The target is the bacterial RNA-binding protein KhpA.

Target sequence: MKELVEYIAKHIVTKPEEIRIVENQIGDKEVLLELYVADEDLGRIIGKKGKIAKNIRNILRAISLRKGIEYNLKIMETN

Starting antibody Fv, numbered sequentially along each chain: VH: QVQLVESGGGLVQPGGSLRLSCAASGFTFSKRTMSWVRQAPGKGLEWVSAIIGSTDVTYYADSVKGRFTISRDNSKNTLYLQMNSLRAEDTAVYYCARDLFLSYNPGEDAVWGQGTLVTVSS VL: QSALTQPASVSGSPGQSITISCTGTSSDVRSLVDVSWYQQHPGKAPKLMIYGVSKRPSGVSNRFSGSKSGNTASLTISGLQAGDEADYYCSSTIYHLDKHVFGTGTKVEIK

Every structure and outcome here reflects a computed prediction of the interface, not a laboratory measurement.

## Mutant 1: VH G53A and V57N

In CDR-H2, the backbone of Gly53 hydrogen-bonds to target Glu77, and Val57 rests against target Ile46. Replacing both is expected to reduce affinity. The mutant has no reliably modelled binding position. Alanine may crowd the loop, or polar asparagine may suit the isoleucine poorly.

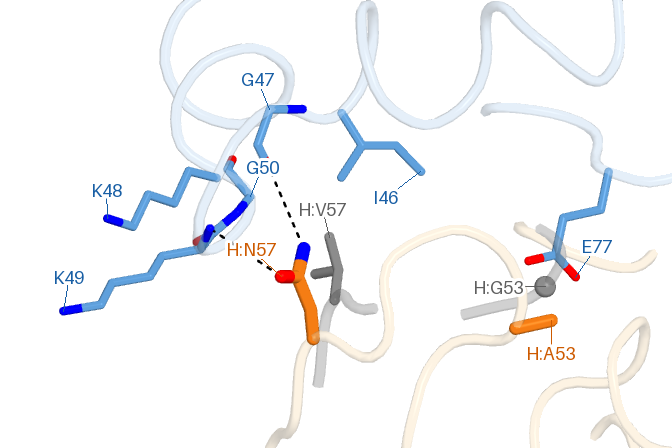
VH G53A and V57N near target Ile46 and Glu77, with old side chains gray, new ones orange and target residues blue. Dashes in these pictures mark polar contacts in a single prediction; the description keeps to bonds found in a majority of the models.

## Mutant 2: VH G53L and VL Y95F

VH Gly53, the backbone partner of target Glu77, becomes leucine. Tyr95 in CDR-L3, which lies against target Arg57 and Lys74 and makes a backbone hydrogen bond to Arg57, loses its hydroxyl. Predicted affinity falls, and the placement is again uncertain. Two different substitutes for Gly53 now accompany losses, suggesting limited room, though neither is tested alone.

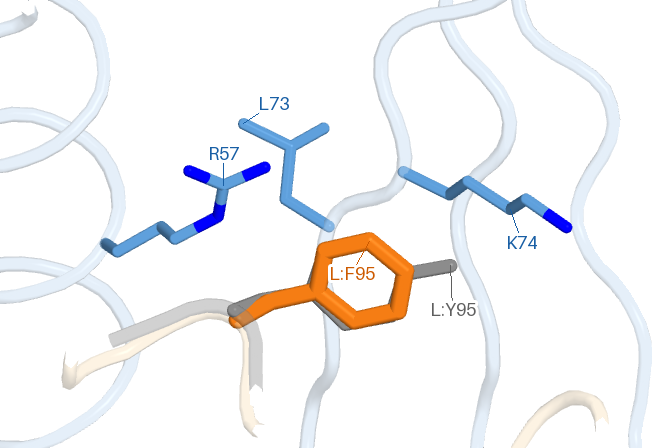
VL Y95F beside target Arg57, Leu73 and Lys74.

## Mutant 3: VH T33K and VL D98Y

Thr33 in CDR-H1 hydrogen-bonds to target Glu77, while Asp98 in CDR-L3 forms a salt bridge with target Arg57. These replacements are expected to reduce affinity sharply. No dependable complex emerges. Tyrosine cannot supply the negative charge, and lysine, although complementary to glutamate, may be too long for threonine's place.

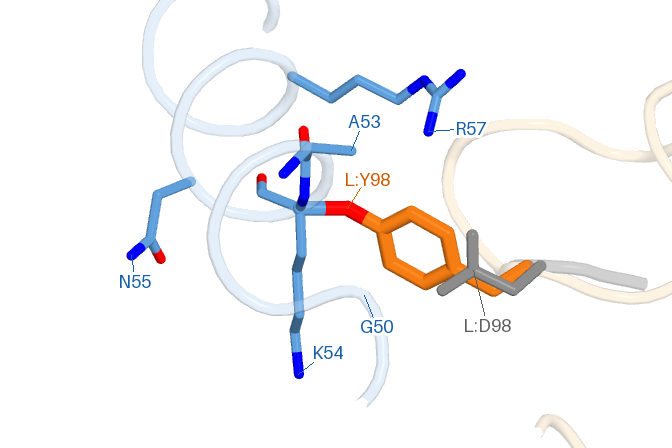
VL D98Y near target Lys54 and Arg57.

## Mutant 4: VH N105I and P106V, VL Y95F

In CDR-H3, Asn105 grazes target residues Glu77 to Asn79, and Pro106 brushes target Tyr36. VL Tyr95 contacts target Arg57 and Lys74. Predicted affinity is about unchanged. Neither new VH residue makes lasting contact, while Phe95 keeps the ring's packing but loses the hydrogen bond. The hydroxyl seems dispensable, which points toward G53L as the problem in mutant 2.

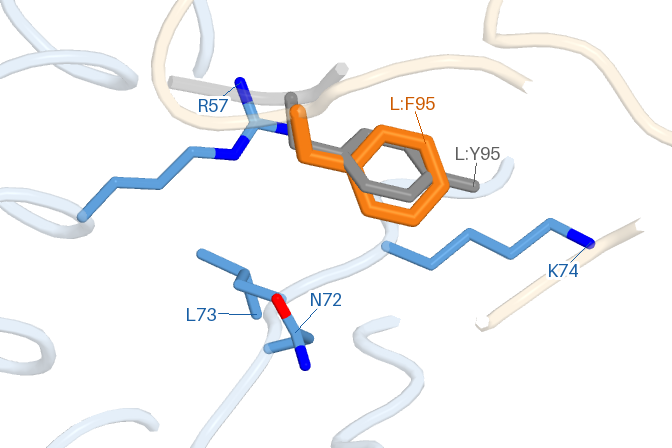
VL Y95F with target Arg57, Asn72, Leu73 and Lys74.

## Mutant 5: VH R32N and V57M, VL H96D

VH Val57 packs against target Ile46. The other two residues make only glancing contact, VH Arg32 with target Glu77 and Asn79, and VL His96 with target Lys54 and Arg57. Predicted affinity drops steeply. With no trustworthy structure, the cause is unresolved, although both substitutes for Val57 now appear in unfavorable mutants.

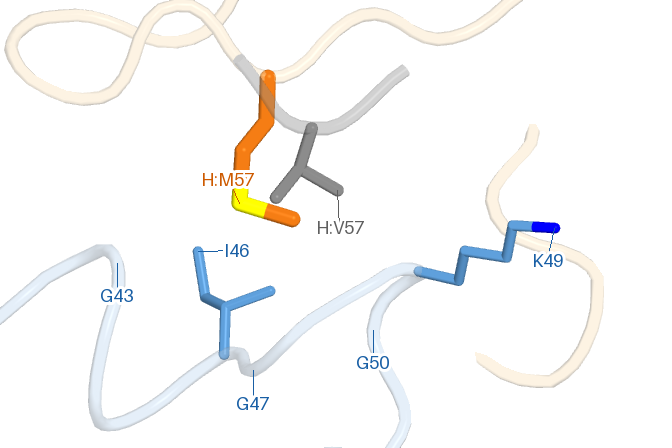
VH V57M near target Gly43, Ile46 and Lys49.

## Mutant 6: VH S103V and VL S31N

Ser103 in CDR-H3 lies against target Glu77, and Ser31 in CDR-L1 hydrogen-bonds to target Glu30. The pair is expected to leave affinity much the same. Val103 adds contact with target Ile75, and neighboring VH Tyr104 forms a backbone hydrogen bond with Glu77. Asn31 trades its hydrogen bond for packing against target Glu30 and Glu70. Gains and losses may cancel, and the starting design remains the incumbent.

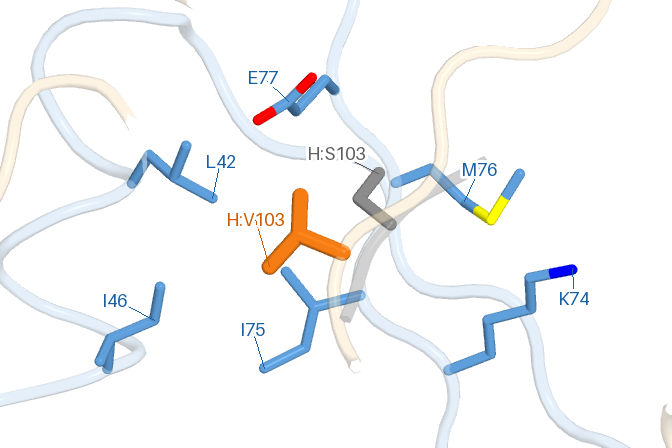
VH S103V beside target Ile75, Met76 and Glu77.

## Mutant 7: VH T55N and VL S31A

VH Thr55 sits against target Leu42, and VL Ser31 hydrogen-bonds to target Glu30. A large fall in affinity is predicted, and the mutant cannot be placed with confidence. Asparagine lacks threonine's methyl group for meeting the leucine. Alanine, unlike the asparagine tolerated at VL 31, offers no polar group near the glutamate. Either loss could matter.

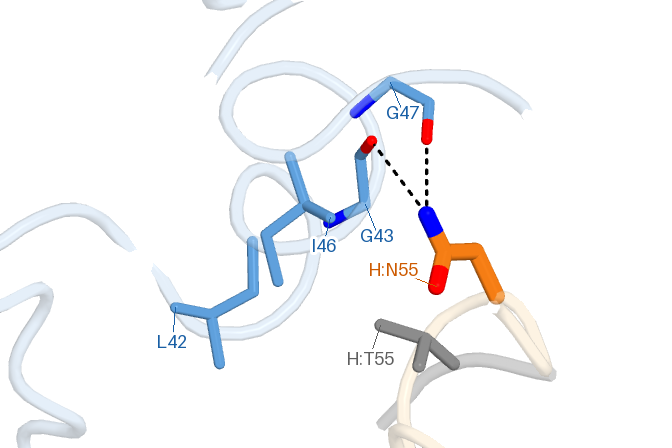
VH T55N near target Leu42, Gly43 and Ile46.

## Mutant 8: VH P106K, VL V33A and V53I

VH Pro106 only skims target Tyr36. Val33 in CDR-L1 contacts Ile26, Leu32 and Asn72 on the target's strands, and Val53 in CDR-L2 has no stable partner. The combination is expected to enhance affinity greatly and becomes the incumbent.

Lys106 packs against target Met76 and makes a backbone hydrogen bond to target Lys74. Ala33 retains only Asn72, while Ile53 reaches Ile26. Removing proline frees a backbone NH and may let CDR-H3 settle along the strand, although valine brought no gain in mutant 4. The smaller alanine may also allow a closer fit. The three contributions cannot be separated.

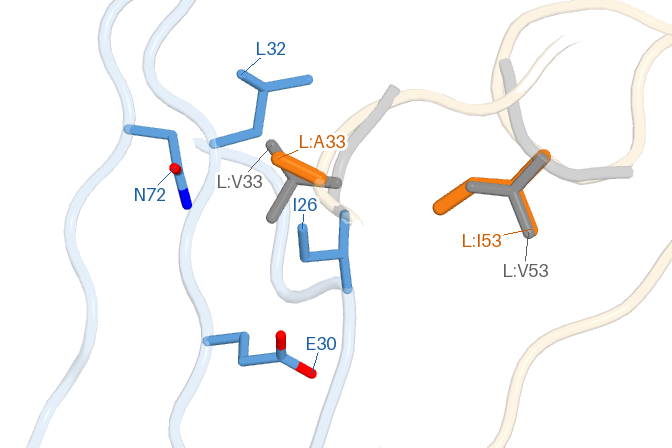
VL V33A and V53I with target Ile26, Leu32 and Asn72.

## Mutant 9: VH N105S and E108D

In the incumbent, the backbone of VH Asn105 hydrogen-bonds to target Lys74, and VH Glu108 hydrogen-bonds to target Asn79. Predicted affinity rises, so both replacements are carried forward. Ser105 keeps the backbone bond, whereas Asp108 loses contact. VH Leu102 gains a backbone bond to Lys74, and VH Ser54 bonds to target Glu77. The shorter side chains may help the loops seat themselves.

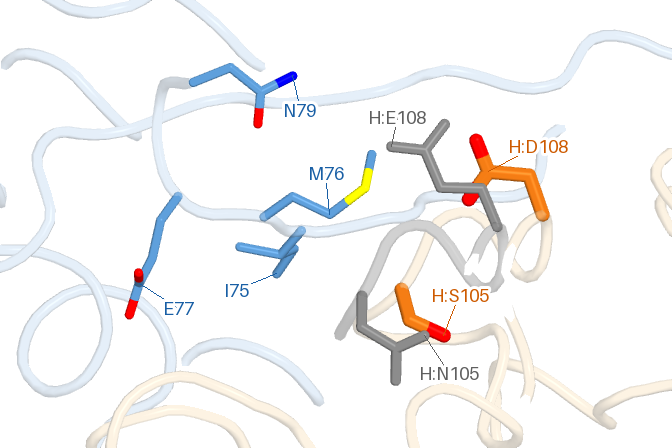
VH N105S and E108D near target Met76, Glu77 and Asn79.

## Mutant 10: VL R30A and I53D

VL Arg30 forms a salt bridge with target Glu70 but lies near the like-charged target Arg61. VL Ile53 now only brushes target Ile26. Affinity is predicted to fall substantially. Ala30 makes no steady contact, and Asp53 puts a charge near the hydrophobic isoleucine. Any relief from repulsion appears outweighed by the lost bridge, the mismatched aspartate or both.

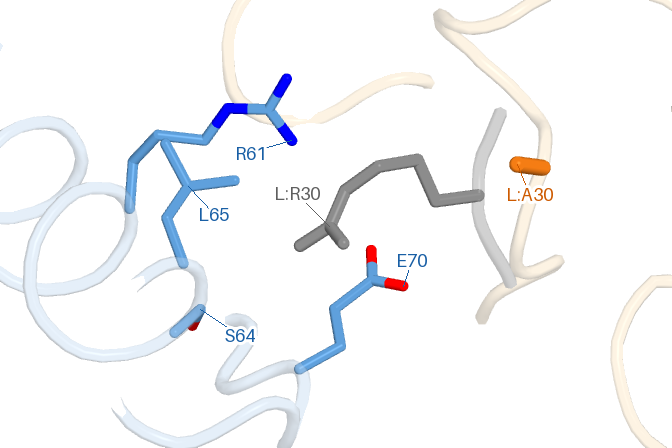
VL R30A near target Arg61, Leu65 and Glu70.

## Mutant 11: VH D109E and VL T93D

Neither Asp109 in CDR-H3 nor Thr93 in CDR-L3 has a steady contact with the target. Their replacement is expected to enhance affinity, making this mutant the incumbent. The new residues also lack direct partners, but VL Arg30 now packs against target Leu65 and Glu70, and VL His96 gains a backbone hydrogen bond to target Lys54. The effect is presumably indirect, and the contacts do not reveal how it arises.

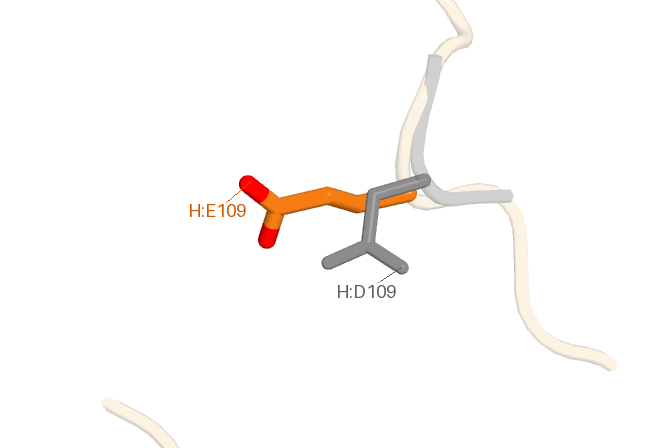
VH D109E, with no target residue close enough to be drawn.

## Mutant 12: VL R30K and H96Y

VL Arg30 pairs with target Glu70 and rests against target Leu65. VL His96 packs against and hydrogen-bonds to target Arg61, and its backbone bonds to target Lys54. Predicted affinity holds about steady, and the incumbent stays. Lys30 scarcely reaches Glu70, while Tyr96 preserves both Arg61 contacts but not the Lys54 bond. The Glu70 bridge thus seems dispensable here, though retaining a positive charge may still help.

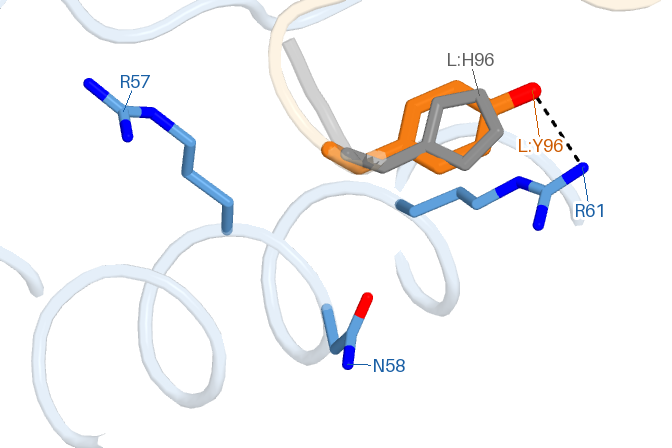
VL H96Y beside target Arg57, Asn58 and Arg61.

## Mutant 13: VL L32M and D34G

VL Leu32 lightly touches target Ile26 and Glu30, whereas VL Asp34 packs against target Lys74 and forms a salt bridge with it. This mutant is expected to reduce affinity markedly. Neither new residue holds a contact, and the bonds from VL Ser31 to target Glu30 and from VL Asp98 to target Lys54 disappear. Removing the carboxylate that meets Lys74 is the likelier cause, though it is not isolated.

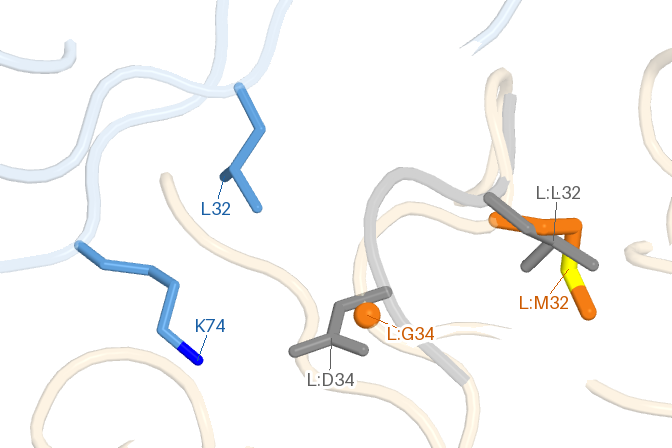
VL L32M and D34G near target Leu32 and Lys74.

## Mutant 14: VH S105R and VL A33I

VH Ser105 makes a backbone hydrogen bond to target Lys74, and VL Ala33 contacts target Asn72. Predicted affinity falls a long way. Arg105 loses the bond and only skims the strand, perhaps hindered by its bulk and by the lysine's like charge. Ile33 touches target Ile26, Leu32 and Asn72, as the original valine did. Those extra contacts do not rescue the mutant and may signal crowding.

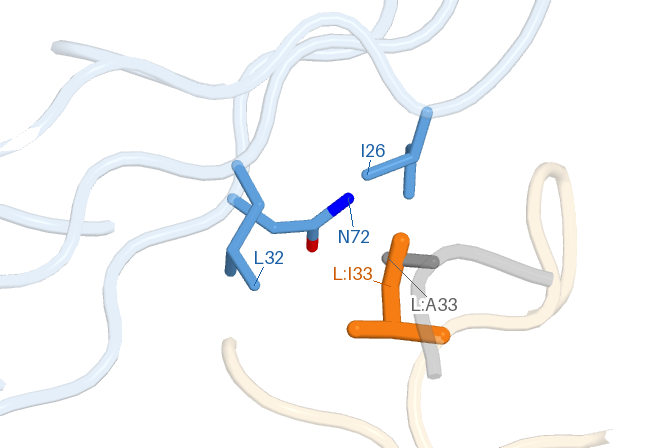
VL A33I against target Ile26, Leu32 and Asn72.

## Mutant 15: VH T55N and VL Y95W

VH Thr55 lies against target Leu42 and Gly43, and VL Tyr95 against target Asn72 and Leu73. The replacements are expected to reduce affinity. Asn55 leaves Leu42, contacts target Gly43 and Ile46, and hydrogen-bonds to the backbone of target Gly47. Trp95 extends to target Leu32 and Lys74. Meanwhile VH Val57 loses Ile46 and VL Arg30 loses Leu65, so the new contacts may come at the cost of better hydrophobic packing.

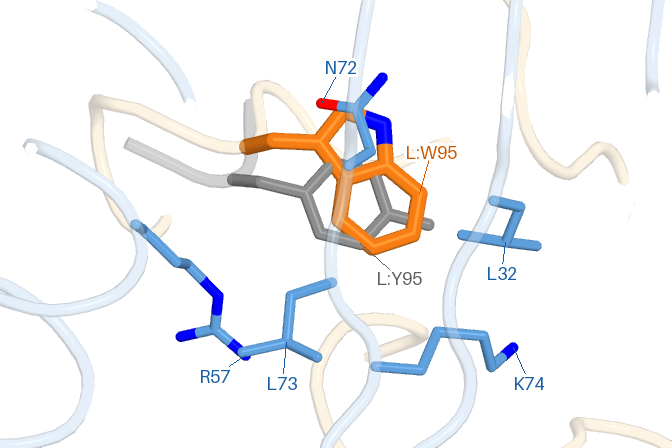
VL Y95W with target Leu32, Asn72, Leu73 and Lys74.

## The resulting design

Mutant 11 is the best overall, with a confidently modelled interface and far higher predicted affinity than the start. It carries VH N105S, P106K, E108D and D109E, and VL V33A, V53I and T93D.

Its sequence: VH: QVQLVESGGGLVQPGGSLRLSCAASGFTFSKRTMSWVRQAPGKGLEWVSAIIGSTDVTYYADSVKGRFTISRDNSKNTLYLQMNSLRAEDTAVYYCARDLFLSYSKGDEAVWGQGTLVTVSS VL: QSALTQPASVSGSPGQSITISCTGTSSDVRSLADVSWYQQHPGKAPKLMIYGISKRPSGVSNRFSGSKSGNTASLTISGLQAGDEADYYCSSDIYHLDKHVFGTGTKVEIK

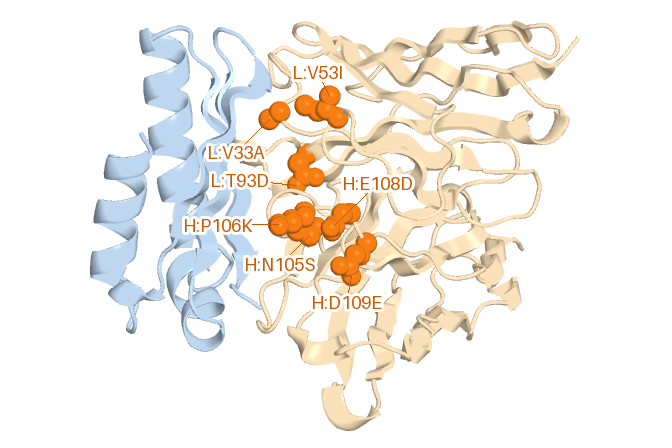
The whole final complex, with the target pale blue, the binder pale orange and side chains that differ from the start as orange spheres.

The predictions favor a CDR-H3 whose backbone hydrogen-bonds to the target strand at Lys74 and Ile75. Serine suits VH 105, and lysine at VH 106 covers target Met76. On the target's helical surface around Leu42 and Ile46, they favor compact, branched Thr55 and Val57 from VH, joined by VH Tyr104 against Ile46.

They also favor complementary charges. VL Asp34 meets target Lys74, VL Asp98 meets Lys54 and Arg57, and VL Asp28 meets Arg61. The target's acidic Asp39, Glu30 and Glu70 pair with VH Lys31, VL Lys68 and VL Arg30, respectively. Alanine fits at VL 33, a polar residue at VL 31, tyrosine or phenylalanine at VL 95, and histidine or tyrosine at VL 96.

The changes to avoid, each inferred from combined replacements, are enlarging VH Gly53, VH Thr33 or VL Ala33, placing arginine at VH 105 or asparagine at VH 55, putting an acid beside target Ile26, and removing the VL aspartates that meet target Lys74 and Arg57.